# Nanobody variants against ribosomal protein mL53

The target is large ribosomal subunit protein mL53 from Malacalcyonacea.

Target sequence: MAAAKGLNLRFISKIKVVFNPFQWETASAREFLRILDTQTVRDSNPKCQIHSEISNKKNDPKIEVQFADKEAMVLDTGNMKVVDILSQFNKKYKEKEQTS

Starting nanobody, numbered sequentially along the chain: QVQLVESGGGLVQAGGSLRLSCAASGSSINNAVVGWYRQAPGKQRELVAAILSRLRTAYADSVKGRFTISRDNAKNTVYLQMNSLKPGDTAVYYCNLMKDVLDPGGHYWGQGTQVTVSS

Structure prediction before any mutation:
């Protein structure tokens, strides 16, 4: 799978992952964090702040994104595979690239 | 066999500090997700701090800025530094280790250590 190689943080100022990493249903959010921490992805925007927050709410993992243009995106990831998460990010990248 | 032994709990006045330790044996903590849960009387157990990777920690909002999770890989030990303690932090604190996210049976728990914060 090449989805991780396509992830680019150019238009993103902040990402926050809110989850309980010990729950089975949050595995995709945890894997997404691992992808974010790779050198290639970090180098695409070293100024992007990436945070993690614990939520003890049952089965409610979220990824909260703030873009540089102040738009916000929230992904409810409990039913998403990591490829679905990456696809949403790549879709927003293409959208921002076309309007920048 | 994976074993986790917590220590460092005790009685402390509000505003004080404690450092909890979780010594692991039978598995390396190096690539595991490790964390601290707590359970107050009559409450459900809640995760308060976790190490997700070498570069990534996470905290519950109720303890952010006051608690710090860390590890010493050479001692195979996880720590929880608890500062500015409040009576609401009173609970039994449990260390938890998850070896493999793809294996549902890969969770390990310690026996717990009591923390009591007096007002």
């Amino acid at each position: 799978m090449a989805a991780a190689k396509g992830l680019n943080l150019r238009f993103i100022s902040k990402i926050k992952v809110v989850f309980n990493p010990f729950q089975w249903e949050t595995a995709s959010a945890r894997e997404f964090l691992r992808i974010l921490d790779t050198q290639t992805v970090r180098d695409s925007n070293p100024k992007c702040q990436i945070h993690s927050e614990i939520s003890n709410k049952k089965n409610d993992p979220k990824i909260e994104v703030q873009f540089a243009d102040k738009e916000a995106m929230v992904l409810d990831t409990g039913n998403m595979k990591v490829v679905d998460i990456l696809s949403q990010f790549n879709k927003k990248y293409k959208e921002k690239e076309q309007t920048s | 066999q994976v074993q986790l032994v917590e220590s460092g709990g005790g009685l402390v006045q509000a505003g004080g500090s404690l450092r909890l330790s979780c010594a692991a044996s039978g598995s390396s903590i190096n690539n595991a997700v490790v964390g601290w849960y707590r359970q107050a009387p009559g409450k459900q157990r809640e995760l308060v701090a976790a190490i997700l990777s070498r570069l990534r920690t996470a905290y519950a909002d109720s303890v952010k800025g006051r608690f710090t999770i860390s590890r010493d890989n050479a001692k195979n030990t996880v720590y929880l530094q608890m500062n500015s303690l409040k009576p609401g932090d009173t609970a039994v604190y449990y260390c938890n280790l998850m070896k493999d996210v793809l294996d549902p049976g890969g969770h390990y728990w310690g026996q717990g250590t009591q923390v009591t914060v007096s007002s």

All structures and binding effects here are computed, and however plausible, none has been measured.

## CDR1 and CDR2 at the interface

What happens when the starting nanobody takes G35T and L55F?

The variant ranks far lower and has no reliable pose. Binder Gly35, in CDR1, only grazes target Phe22, while Leu55 in CDR2 makes no lasting contact. A branched threonine may not fit where glycine sat, though the two mutations cannot be judged separately.

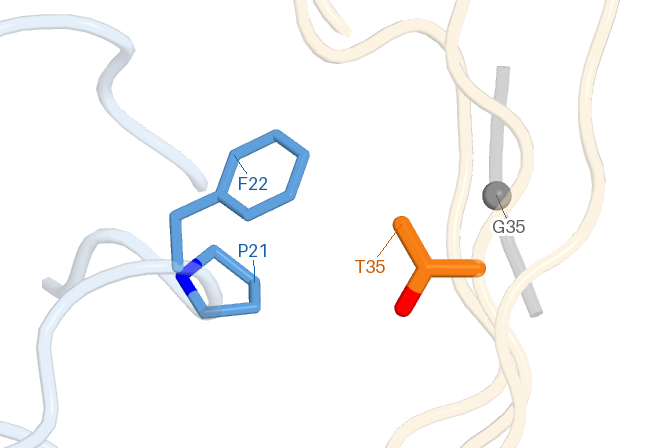
G35T near target Pro21 and Phe22, with the old side chain gray, the new one orange and target residues blue. In every panel, a dashed line is a polar contact in that particular model; the text goes by what most predictions agree on, which may be fewer bonds.

How do V33A and A58F fare together?

They bring a large predicted loss, with no dependable placement on the target. Binder Val33 rests against target Pro21 and Phe22, and binder Ala58 lies along the target strand from Ser52 to Ile54. Alanine could leave a gap at the first site, and phenylalanine could crowd the second.

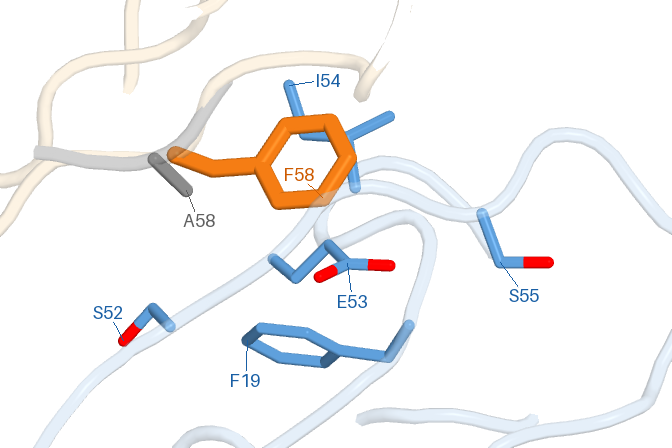
A58F beside target Ser52, Glu53 and Ile54, with the variant laid onto the earlier pose.

What comes of combining V33I, L52I, R56T and V101P?

The ranking holds about level, so the starting design remains the incumbent. Binder Ile33 trades target Pro21 for Arg30, and binder Ile52 adds target Leu33 to its contacts with Phe19 and Pro21. Binder Arg56 had a salt bridge to target Asp37 and a hydrogen bond to the Ile50 backbone; threonine instead hydrogen-bonds to Asp37 and touches Leu33. Binder Ser53 also bonds to Asp37, and Pro101 in CDR3 makes a backbone hydrogen bond to target Arg30. These gains and losses may cancel.

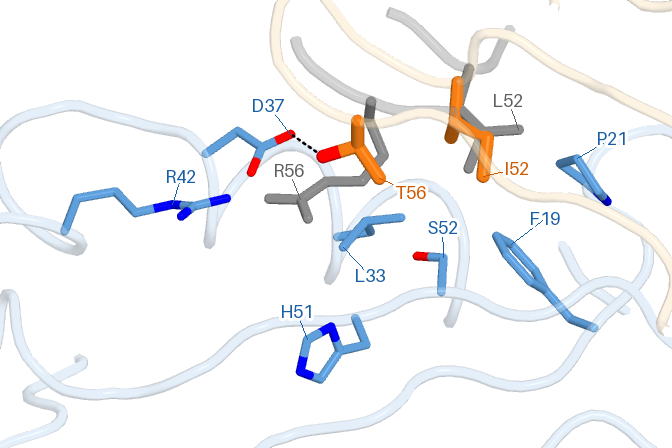
R56T and L52I among target Phe19, Pro21, Leu33 and Asp37.

What is the effect of R56K with L102V?

This variant ranks lower. Lysine still touches target Asp37 but loses both the salt bridge and the bond to the Ile50 backbone. Binder Arg54 picks up a bridge to Asp37 and Val102 settles against target Trp24, while binder Ala58 and Val101 lose touch with target Glu53 and Arg30, respectively. Arginine's broad, hydrogen-bonding tip may be hard for lysine to replace.

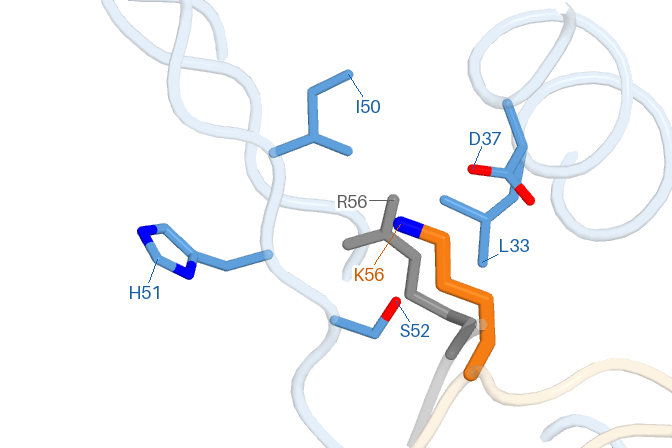
R56K near target Leu33, Asp37 and Ile50.

Where does V33I with L102Q rank?

It ranks higher and becomes the incumbent, so both mutations carry forward. Binder Ile33 keeps valine's contacts with target Pro21 and Phe22 and extends to Arg30. Binder Gln102 has no lasting contact, where leucine just brushed target Trp24. The extra carbon at 33 plausibly fills space, although no variant isolates it.

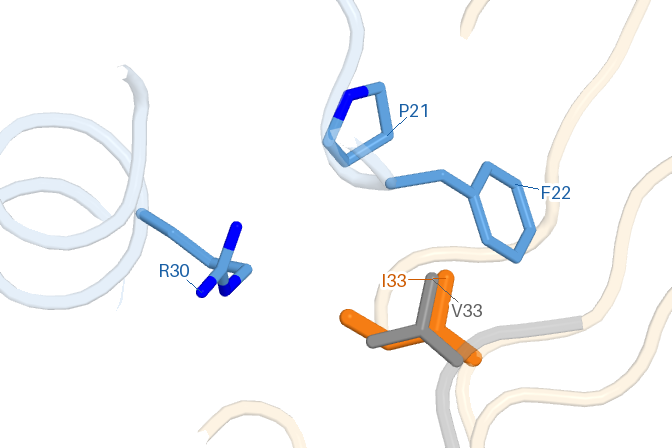
V33I beside target Pro21, Phe22 and Arg30.

## CDR2 along the target's strands

How does the new incumbent respond to L52D, A58T, Y59N and V101A?

The predicted loss is large, and no convincing pose emerges. Binder Leu52 covers target Phe19 and Pro21, a nonpolar patch where aspartate's charge would be costly to bury. Threonine also adds bulk where binder Ala58 meets the target strand. Binder Tyr59 bonds through its backbone to target Ile54, and Val101 hardly reaches target Arg30, so those two are less obvious suspects.

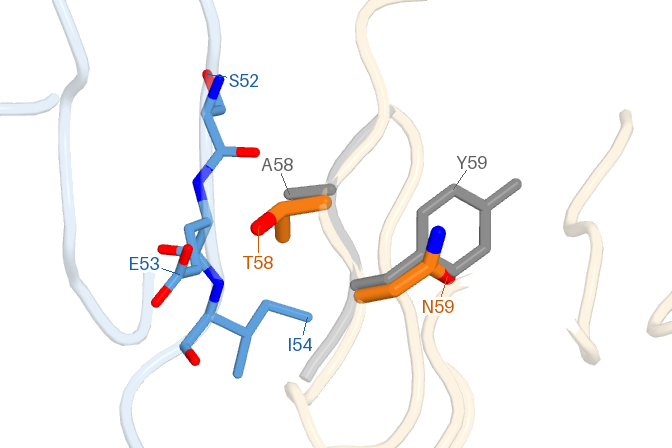
A58T and Y59N by target Ser52, Glu53 and Ile54, with the variant laid onto the earlier pose.

What do L52I and L55R do?

Little changes in the ranking, and the incumbent stays. Isoleucine covers target Phe19 and Pro21 as leucine does, and binder position 55 remains without a steady partner. Framework Tyr37 regains a hydrogen bond to target Asn20. Similar nonpolar shapes seem interchangeable at 52.

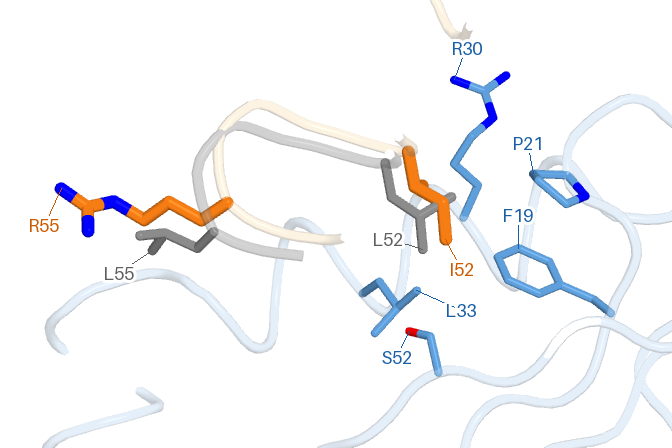
L52I and L55R, with target Phe19, Pro21, Arg30 and Leu33.

What follows from adding the charges of Y59K and V101D?

The result is roughly a tie, and neither is kept. Binder Lys59 preserves the backbone-to-backbone hydrogen bond with target Ile54, which needs no particular side chain. Binder Asp101 finds no stable partner, giving up only a faint touch on target Arg30. Binder Ala58 loses contact with target Glu53 at no evident cost.

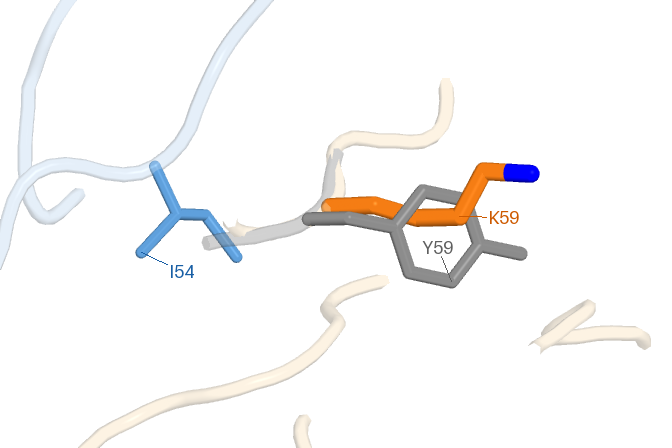
Y59K next to target Ile54.

How does a variant with L52I, R56G, Y59W and N96L compare?

It ranks lower. Glycine removes all of binder Arg56's links to target Leu33, Asp37 and Ile50. Binder Ile52, Trp59 and Leu96 keep their predecessors' contacts, the last with target Phe22. The missing arginine is the likeliest cause, even though binder Arg54 now bridges to Asp37, Leu55 reaches Leu33 and Tyr37 bonds to target Asn20.

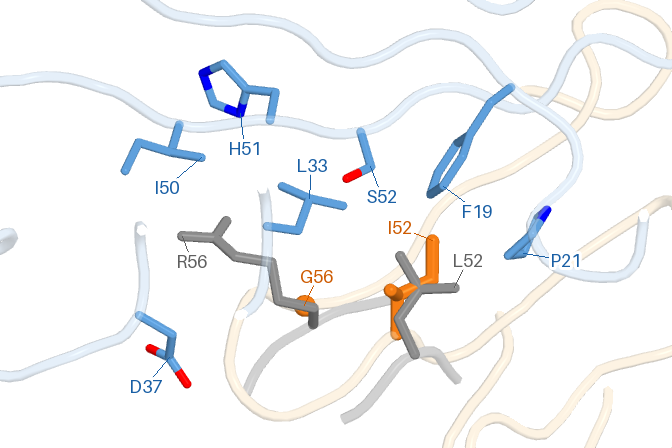
L52I and R56G near target Phe19, Pro21, Asp37 and Ile50.

What about V34I with Y59F?

There is no clear predicted gain or loss, so the incumbent stands. Binder position 34 only skims target Phe22 with either residue. Binder Phe59 retains the backbone bond to target Ile54, suggesting that tyrosine's hydroxyl is dispensable.

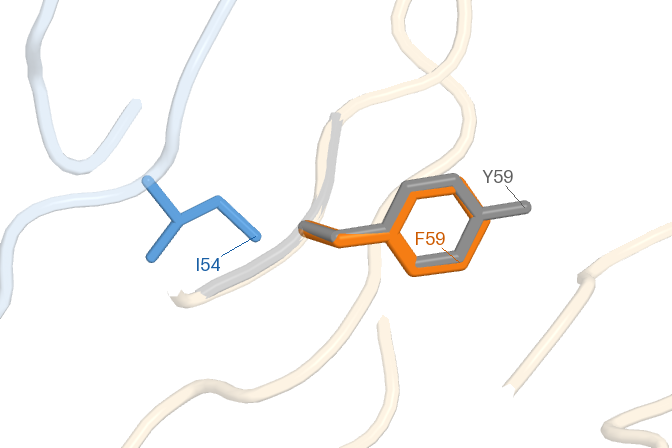
Y59F alongside target Ile54.

## Around the target's Pro21 and helix

What results from I33L, L52N, T57S and V101I?

The variant falls far below the incumbent and cannot be placed with confidence. Leucine changes the shape that binder Ile33 presents to target Pro21, Phe22 and Arg30, while Asn52 would set a polar amide against target Phe19 and Pro21. Either could be responsible. Binder Thr57 and Val101 have only marginal contacts to lose, with target Ser52 and Arg30.

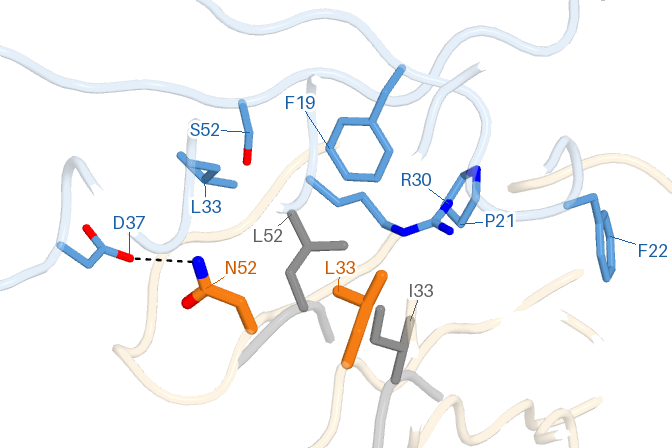
I33L and L52N around target Phe19, Pro21, Phe22 and Arg30.

How do I33R, S53V, R56Y and Y59H perform?

A large predicted loss follows. Binder Arg33 hydrogen-bonds to the backbone of target Pro21 but brings a positive charge close to target Arg30. Binder Tyr56 touches target Leu33, Asp37 and Ile50 without arginine's salt bridge or hydrogen bond. Binder Val53 adds packing against target Arg34 and Asp37, and His59 keeps its backbone bond. Binder Lys64 also nears target Lys16, so repulsion and lost polar bonds may outweigh the added packing.

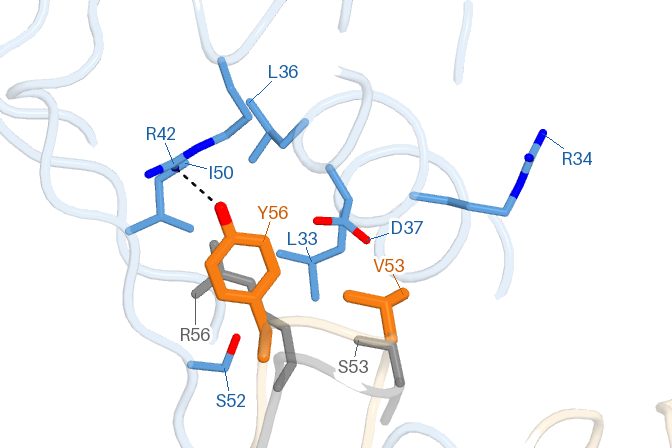
R56Y and S53V near target Leu33, Arg34, Asp37 and Ile50.

What happens with I33F and V101D?

The pair ranks lower. Binder Phe33 meets target Phe22 and Arg30 but loses Pro21, and framework Tyr37 comes away from Phe22. Binder Asp101 gains a backbone hydrogen bond to Arg30 and a salt bridge to target Arg34. Since V101D appeared earlier in a level variant, the bulky ring is the more probable cause.

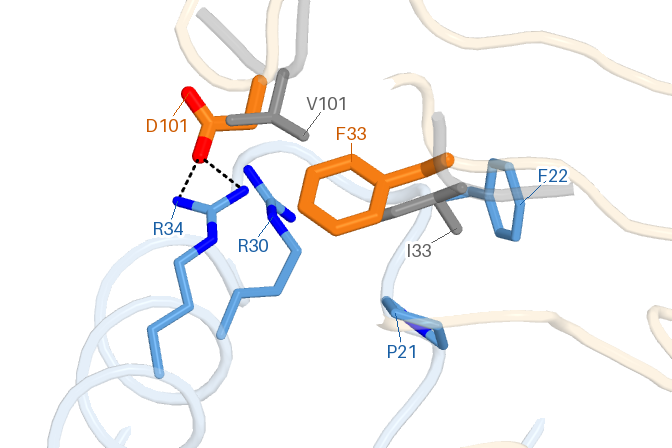
I33F and V101D, with target Pro21, Phe22, Arg30 and Arg34.

How does R56K fare alongside L52V?

The outcome is a predicted loss. Binder Lys56 keeps the salt bridge to target Asp37 and touches Ile50, but lacks arginine's bond to that residue's backbone and its contact with Leu33. Binder Val52 reaches target Phe19, Pro21 and Leu33. Binder Tyr37 and Ser53 gain hydrogen bonds to target Asn20 and Asp37, while framework Ala60 leaves target Ile54. With both lysine variants ranking lower, positive charge alone seems insufficient at 56.

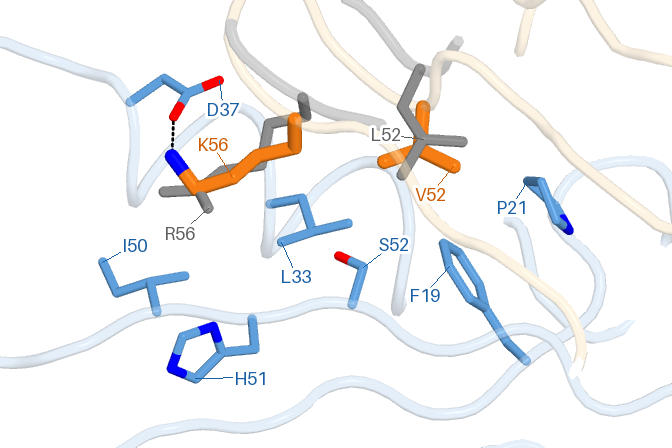
R56K and L52V among target Phe19, Pro21, Asp37 and Ile50.

## CDR3 and the surroundings of target Phe22

What do S53T, V101P, G105N and H107L do together?

They yield a predicted gain, and all four pass into the new incumbent. Binder Pro101 makes a backbone hydrogen bond to target Arg30, and its ring may stiffen CDR3. Binder Leu107 replaces histidine against target Phe22, offering a wholly nonpolar surface. Binder Thr53 only brushes target Asp37, as serine did, and Asn105 has no steady partner. Binder Tyr37 bonds to target Asn20, and binder Asp61 no longer sits near the like-charged target Glu53. No single mutation can be credited.

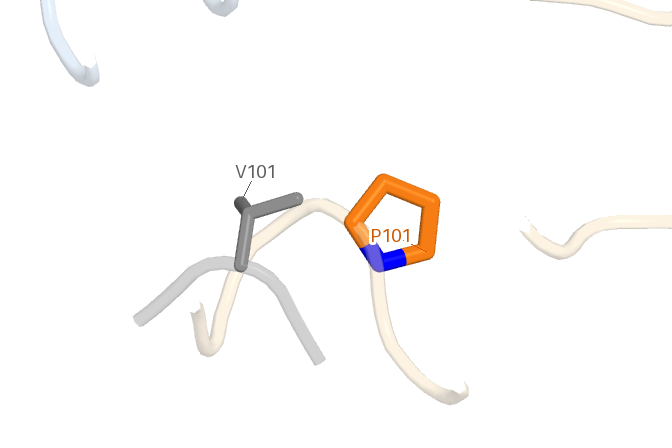
V101P, with the old binder laid onto the new pose and no target residue close enough to be drawn.

What becomes of this incumbent with A58Y and Y59M?

The ranking drops sharply, with no trustworthy pose. Methionine should still allow binder position 59 its backbone bond to target Ile54, so tyrosine at 58 is the stronger suspect. Phenylalanine, threonine and tyrosine there all accompany large losses, suggesting little room against the target strand, though none is tested alone.

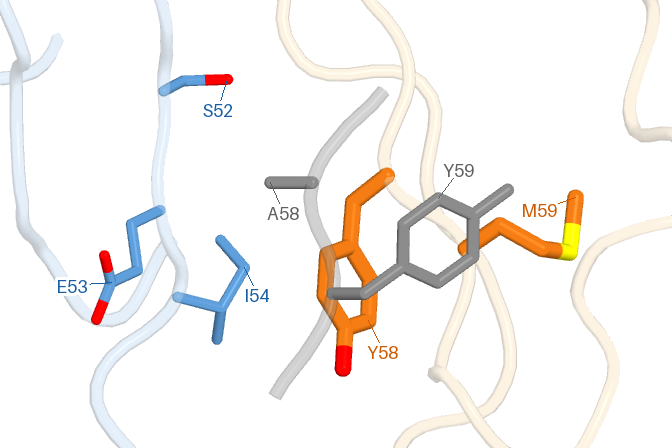
A58Y and Y59M beside target Ser52, Glu53 and Ile54.

Where do G35E, L52V, Y59N and L107E leave the design?

It ranks far lower, and its placement is uncertain. Glutamates at binder positions 35 and 107 would put charge beside the ring of target Phe22, where glycine and leucine sit. That seems the likelier problem, since Val52 has previously kept its contacts with target Phe19 and Pro21, and position 59 bonds through its backbone. Still, Asn59 appears only in variants with large losses and cannot be cleared.

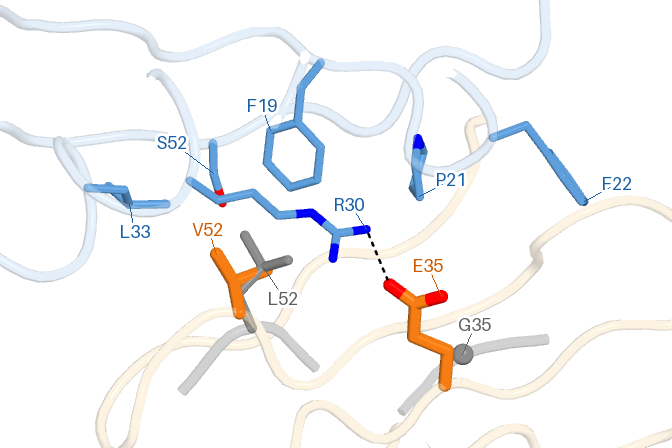
L52V and G35E near target Phe19, Pro21 and Phe22.

What is the effect of V34S and G106S?

The ranking is essentially unchanged, and the incumbent stays. Binder Ser34 grazes target Phe22 as valine does, and Ser106, like glycine, has no lasting target contact. A new hydrogen bond from binder Gln102 to target Glu31 brings no evident predicted gain.

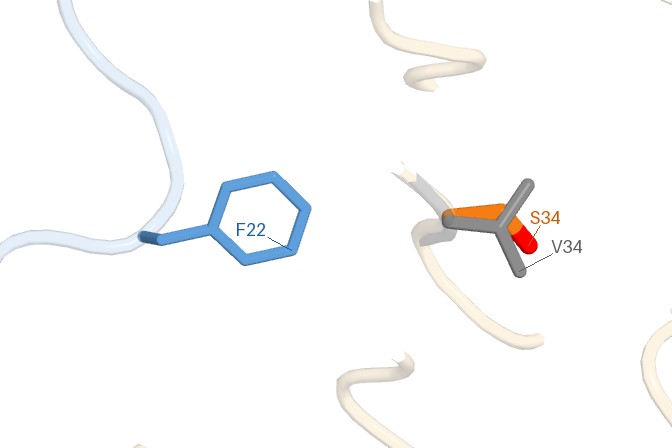
V34S near target Phe22.

## What the predictions favor against mL53

The best design carries V33I, S53T, V101P, L102Q, G105N and H107L. It ranks higher than the start, and its interface is predicted with confidence.

Final sequence: QVQLVESGGGLVQAGGSLRLSCAASGSSINNAIVGWYRQAPGKQRELVAAILTRLRTAYADSVKGRFTISRDNAKNTVYLQMNSLKPGDTAVYYCNLMKDPQDPNGLYWGQGTQVTVSS

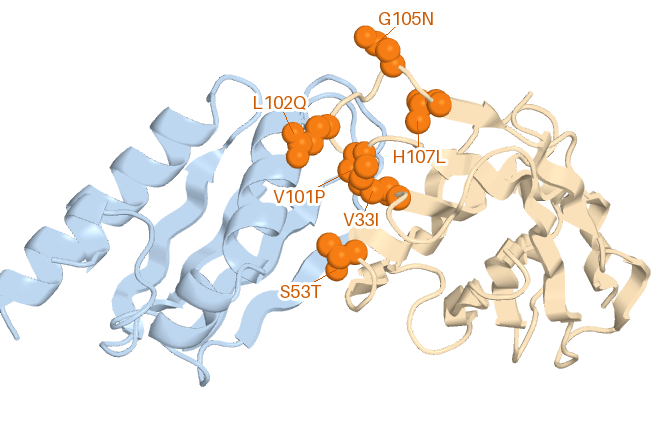
The final complex, with the target pale blue, the binder pale orange and side chains that differ from the start as orange spheres.

The predictions favor close, largely nonpolar cover for target Phe19, Pro21 and Phe22. Binder Ile33 and leucine or isoleucine at 52 suit this patch, while Tyr37, Leu47, Asn96, Met98 and Leu107 surround Phe22. In CDR3, Pro101 bonds to target Arg30 and Pro104 rests on target Trp24.

At binder position 56 they favor arginine, which links target Asp37 to the Ile50 backbone; threonine is the only replacement seen in a level variant. Along the target strand they favor a small Ala58, the backbone bond from binder position 59 to Ile54, and the salt bridge from binder Lys64 to Glu53. Binder positions 34 and 59 tolerate several side chains.

On the evidence of combined mutations, the binder changes to avoid are enlarging Gly35 or Ala58, putting a ring or positive charge at 33, placing polar residues at 52 or an acid at 107, and replacing Arg56 with lysine, glycine or tyrosine.